Biochemist: A phenylalanine on a target loop sits between this antibody's heavy and light chains. The target is an SMI1/KNR4 family protein from Bacteroidota: MNMRAKNTRETITRASALPFAETYKPCDTDQLEKFIDRLITSGHGWSDEITDFLTISNGFFYNGIYVYSLGSDETPDFMDMITANLQWDIADRLPGCVMFGRSDEEVYVYNQPENKFQILDLTGWDEYYAFDTMNELLEFVISERI

The starting Fv is: VH: QVQLQESGPGLVKPSETLSLTCTVSGFSDTDKSKHWVRQAPGKGLEWLGVISHSGITDYNTPFTSRLTISVDTSKNQFSLKLSSVTAADTAVYYCARWEPAVFDHWGQGTLVTVSS VL: EIVLTQSPDFQSVTPKEKVTITCRASQSVNYNLHWYQQKPDQSPKLLIKHASTLQSGIPSRFSGSGSGTDFTLTINSLEAEDAATYYCQQSMYAPLTFGQGTKLEIK

A model of the two together, with the target as the first chain:
């Protein structure tokens, strides 16, 4: 297990111990490949950090925060990553980006052209915060909700 | 199949501590969060608090100073203690199992009356 | 704290008619809104989860819709056994909260 995957597992382990946290069955990388290819072919970006997360918990919810699932047979349709990126027209709105999560007022994206993880305003799509890693973004938003 | 059953005294004097136990039966239920919900006579449902599978608790704001939820895994039991009760705490008390994001199994409920 | 307001508080209904109950949240709960049925002297019973997903074993005459702040429970041909009190519940934010209830009685 590389250092990135160890950090992701530690983040999810801490989050899953919280009351009301929802974690979902992990998916292996082979199962994700065709869905990732659909996103990339559609003009989205992708980070191996998102893969690392989904292979530990394919979807996540805690206290108003969602991480989308990919190719899941157990999460509700509103938690599906492909559906969410189509609904918000991310390929045209933010070329080379993928929306991997949200809250009620914010969206969480990976920006591949700039290689950063961002929290954007849902209404205006302005950057509130940027992070080098997905785990930093997730720890930031989860810690505000404890 | 999972079943929950509340037990404890049906009558508690004002200023004393209300104490209830929920016994969980059914195979492999130790990994689910357990909640207490109450319903005053003729009123709606009020969420009291939760104990997670890791033993972490969270309590509804009005109860943070009076409520204790605990678990005894050796007996498949979890309990509620509500201190300093008044007539306003008269209610049917339910224990319930959390299956993200819903209460899919409930106990039958037990009426606790707070009266001199 | 999220306040859930149901409407109506009470409704007297005729069998076979369509019944609609609403739940409005004081702020968005996205799809994290669930419906329960409670008959007299019984514990609540889950009907609908995540706004529109019917719980296993629940008759198909029950349905749910909505997202954000406005939600609807529909009974599409009321049966006598549907006389009960109905509650919505949100799971978006702690503390978990319930609506005040809607009581249905048979005319």

How should I read the mutants?

Structural biologist: Every structure and every shift in binding comes from computation, with nothing measured. Antibody residues carry H: or L:, target residues have no prefix, and numbering is sequential along each chain, making that phenylalanine F20. Each mutant is compared with the template, the best design so far.

Biochemist: What does Y to K at position L:93, in CDR-L3, do?

Structural biologist: The tyrosine rests against N63 and G64. The modelled interaction gets much weaker. The mutant cannot be placed reliably on the target, so its contacts offer no explanation.

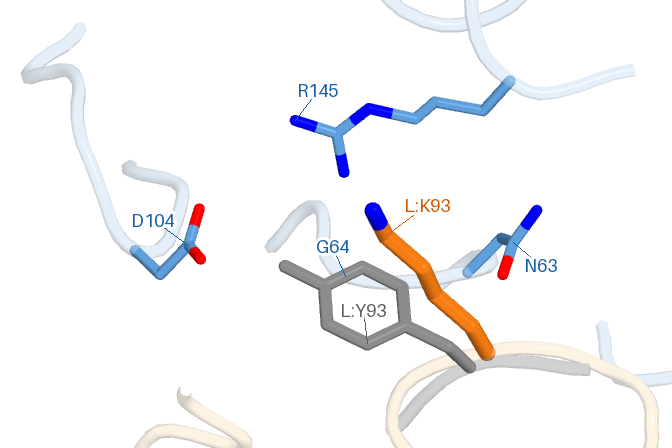
Y to K at position L:93, with the old side chain gray, the new one orange, and target residues N63, G64, D104 and R145 blue. These views use one predicted model apiece and draw its polar contacts as dashes; a bond that most other predictions lack is treated as absent in the text.

Biochemist: And P to Q at position H:100, together with A to M at position H:101?

Structural biologist: In CDR-H3, the proline lies against E22, which the alanine only grazes. The modelled interaction gets stronger, making this the template. Both new residues form backbone hydrogen bonds with E22, H:M101 contacts E22 and F61, and H:W98 also bonds to E22. That probably outweighs lost light-chain contacts with Y66 and F61, though this mutant cannot separate the two mutations.

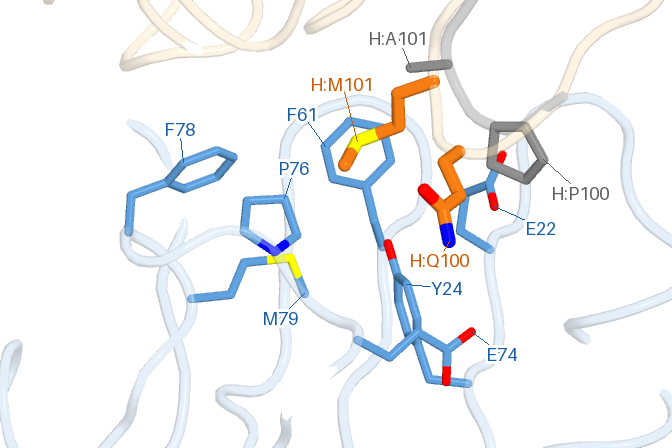
P to Q at position H:100 and A to M at position H:101, near E22 and F61.

Biochemist: What about N to H at position L:32, in CDR-L1?

Structural biologist: The asparagine just brushes F61, Y66 and F78. The modelled interaction is essentially unchanged, so the template stays. Histidine meets all three rings and hydrogen-bonds to Y66, but losses elsewhere at E22, P76 and D104 may cancel that gain.

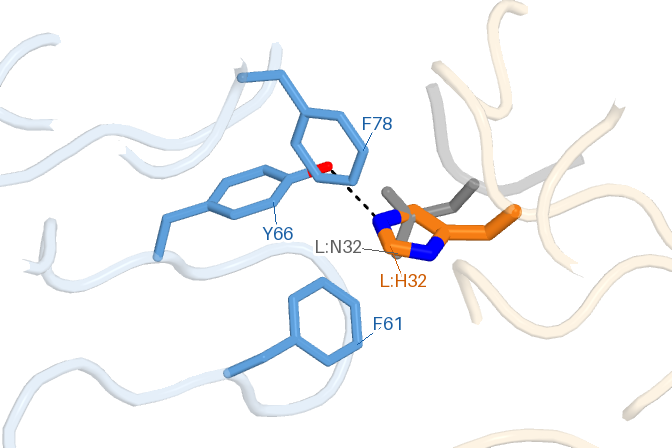
N to H at position L:32, with F61, Y66 and F78.

Biochemist: And S to N at position L:28, in the same loop?

Structural biologist: The serine hydrogen-bonds to D104. The modelled interaction holds about steady, and serine stays. Asparagine simply leans on D104 while L:Y93 picks up a hydrogen bond to it, apparently an even trade.

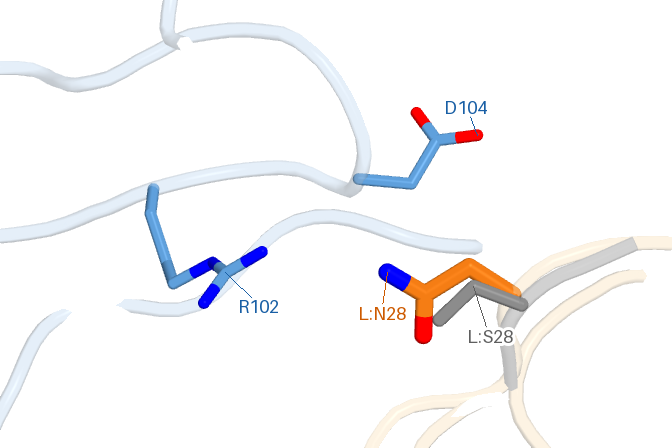
S to N at position L:28, beside R102 and D104.

Biochemist: How does Y to K at position L:93 fare on the current template?

Structural biologist: Here the tyrosine contacts G64. The modelled interaction gets stronger, and lysine joins the template. It forms a salt bridge with D104, which seems to outweigh the nearby positive charge of R145. L:N32 regains its bond to Y66, while L:S28 loses its bond to D104. Only CDR-H3 differs from the earlier attempt, so its grip may be what lets this lysine help.

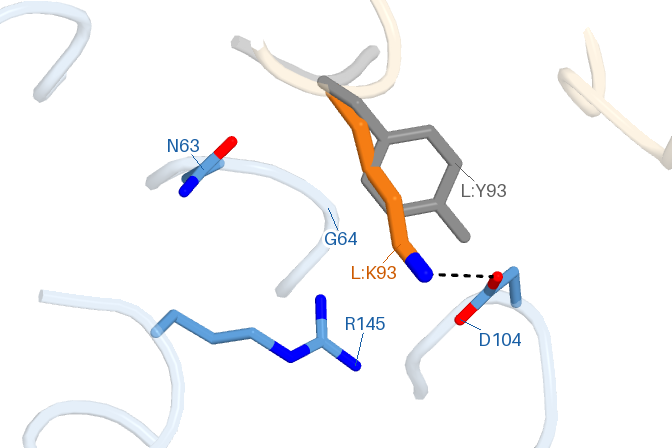
Y to K at position L:93, with G64, D104 and R145.

Biochemist: What happens with Y to L at position L:31?

Structural biologist: This CDR-L1 tyrosine sits against F78. The modelled interaction gets weaker, so tyrosine remains. Leucine still reaches F78, leaving the cause unclear, though a flat ring may suit that phenylalanine better.

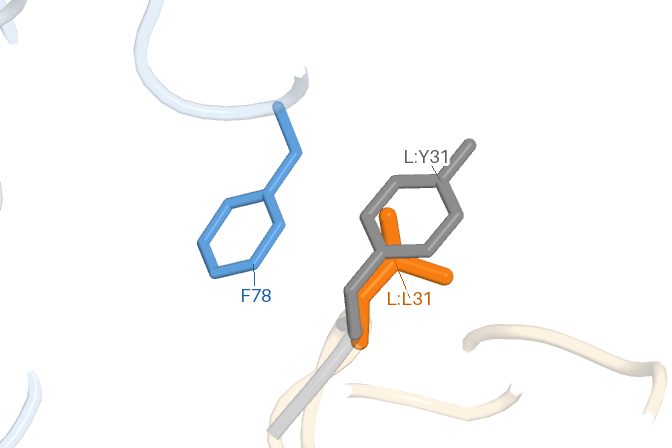
Y to L at position L:31, next to F78.

Biochemist: And Q to H at position H:100?

Structural biologist: The glutamine has a backbone hydrogen bond with E22. With histidine the modelled interaction weakens, and glutamine is kept. The bond survives and the ring adds contact with Y24, so the contacts do not explain the decline.

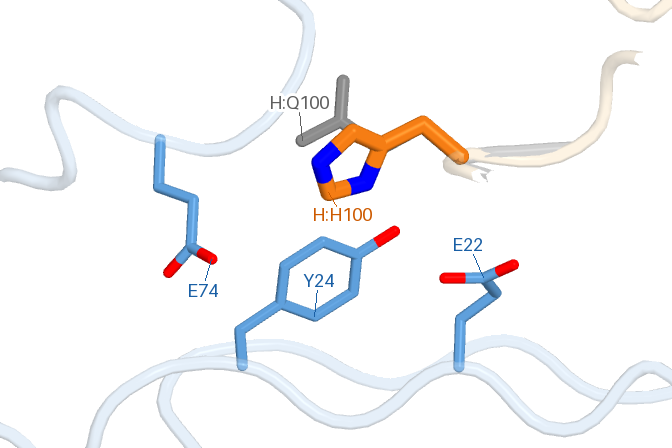
Q to H at position H:100, with E22, Y24 and E74.

Biochemist: What about S to R at position L:91?

Structural biologist: This CDR-L3 serine hardly reaches F61. The modelled interaction becomes far weaker, and the mutation is dropped. Arginine presses against F61, while L:N32 and L:M92 lose contacts with Y66. A long, charged side chain probably crowds this aromatic patch.

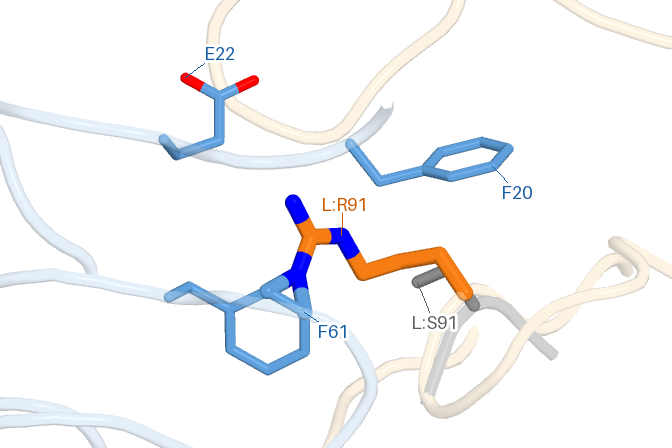
S to R at position L:91, among F20, E22 and F61.

Biochemist: How about M to P at position H:101?

Structural biologist: The methionine touches F61 and makes a backbone hydrogen bond with E22. The modelled interaction gets much weaker, so the template stands. Proline only skims E22, and although H:Q100 gains a bond to the T23 backbone, both it and H:W98 lose theirs to E22. Proline lacks a backbone NH, which plausibly unravels the network.

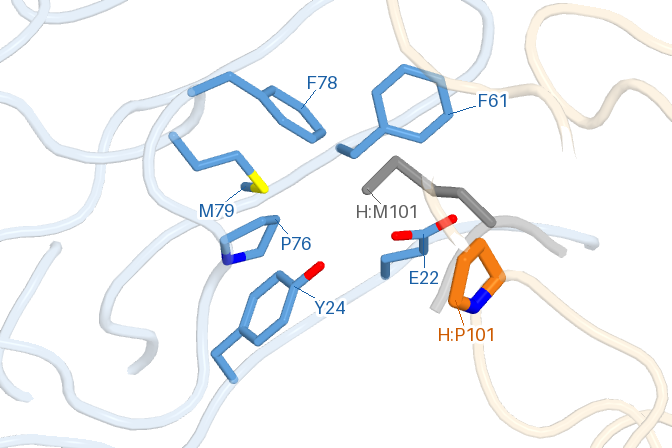
M to P at position H:101, with E22, F61 and P76.

Biochemist: And N to I at position L:30?

Structural biologist: This CDR-L1 asparagine hydrogen-bonds to Y66. The modelled interaction strengthens, and isoleucine is carried forward. It nestles against Y66 and R102, suggesting that covering the ring and the arginine's hydrocarbon stem is worth more than that bond.

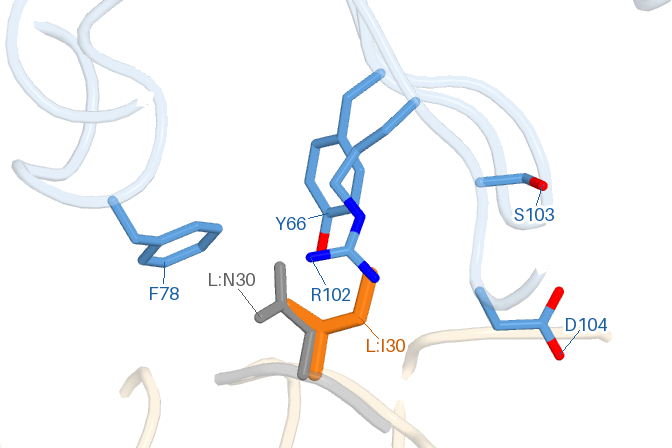
N to I at position L:30, near Y66, F78 and R102.

Biochemist: What does M to A at position H:101 do?

Structural biologist: Methionine still spans E22 and F61. Restoring alanine makes the modelled interaction weaker, so methionine stays. Alanine keeps the backbone bond but misses F61, and H:W98 and H:Q100 lose their bonds to E22. This isolates a contribution from the methionine side chain, which probably steadies the loop.

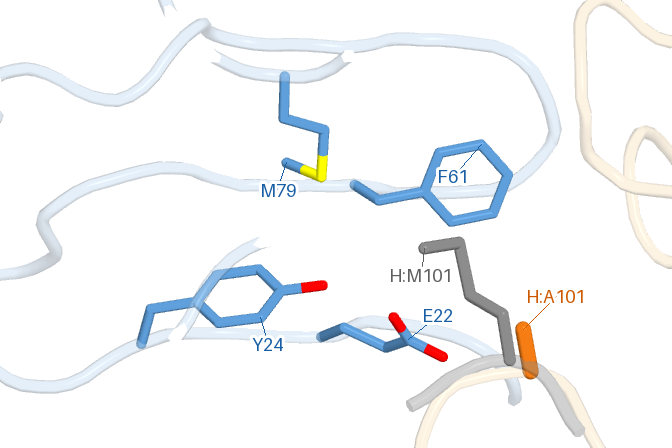
M to A at position H:101, with E22 and F61.

Biochemist: And M to N at position L:92, in CDR-L3?

Structural biologist: This methionine contacts G64, Y66 and D104, and its backbone bonds to that of G64. The modelled interaction gets stronger, giving a new template. Asparagine preserves the backbone bond and adds a hydrogen bond to Y66, while H:M101 reaches P76 and L:I30 reaches F78. A shorter, polar side chain may let the surfaces settle closer.

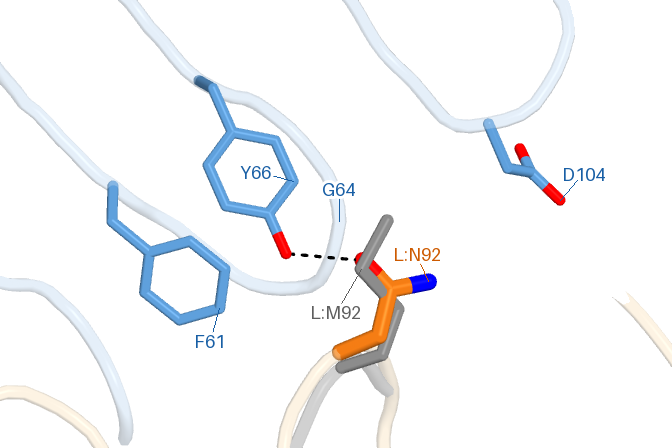
M to N at position L:92, beside G64, Y66 and D104.

Biochemist: What about N to M at position L:32?

Structural biologist: The asparagine now hydrogen-bonds to Y66. The modelled interaction turns weaker, and asparagine is retained. Methionine lies against F61, Y66 and F78, but Y66 loses its bonds to both this position and L:N92. Histidine offers such a bond and is tolerated on the earlier template, so polarity seems to matter here.

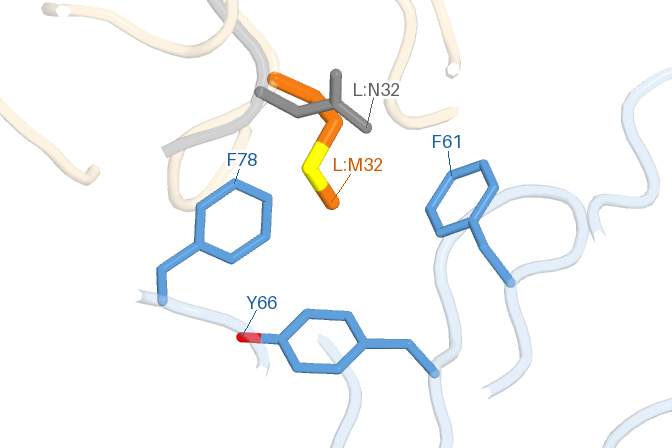
N to M at position L:32, with F61, Y66 and F78.

Biochemist: And V to K at position H:50, in CDR-H2?

Structural biologist: The valine sits against P19 and F20. The modelled interaction gets far weaker, so valine stays. No trustworthy arrangement emerges from which to read contacts, but burying a charge beside those nonpolar residues is probably costly.

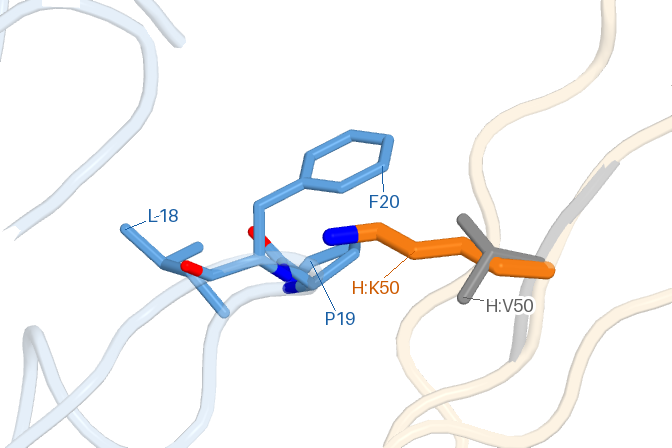
V to K at position H:50, overlaid on the template's pose with L18, P19 and F20.

Biochemist: Which design comes out best?

Structural biologist: The one carrying H:Q100, H:M101, L:I30, L:N92 and L:K93. Its interface is confidently predicted, and its modelled interaction is much stronger than the starting design's: VH: QVQLQESGPGLVKPSETLSLTCTVSGFSDTDKSKHWVRQAPGKGLEWLGVISHSGITDYNTPFTSRLTISVDTSKNQFSLKLSSVTAADTAVYYCARWEQMVFDHWGQGTLVTVSS VL: EIVLTQSPDFQSVTPKEKVTITCRASQSVIYNLHWYQQKPDQSPKLLIKHASTLQSGIPSRFSGSGSGTDFTLTINSLEAEDAATYYCQQSNKAPLTFGQGTKLEIK

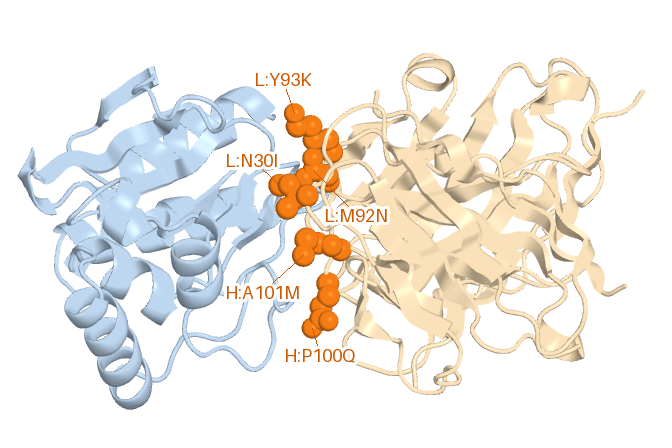
The whole final complex, with the target pale blue, the antibody pale orange and the changed side chains as orange spheres.

Biochemist: So what does this target want from a binder?

Structural biologist: The predictions favor a largely nonpolar cradle for F20, including H:W47, H:V50, H:W98 and L:L96. They favor CDR-H3 hydrogen bonds to E22, with methionine at H:101 reaching F61. Around Y66 and F78, they prefer hydrogen-bonding side chains at L:32 and L:92, a hydrophobic one at L:30 and an aromatic one at L:31. Lysine at L:93 suits D104, but only with the altered CDR-H3. They disfavor long, positively charged residues at H:50 and L:91, proline or alanine at H:101, and histidine at H:100.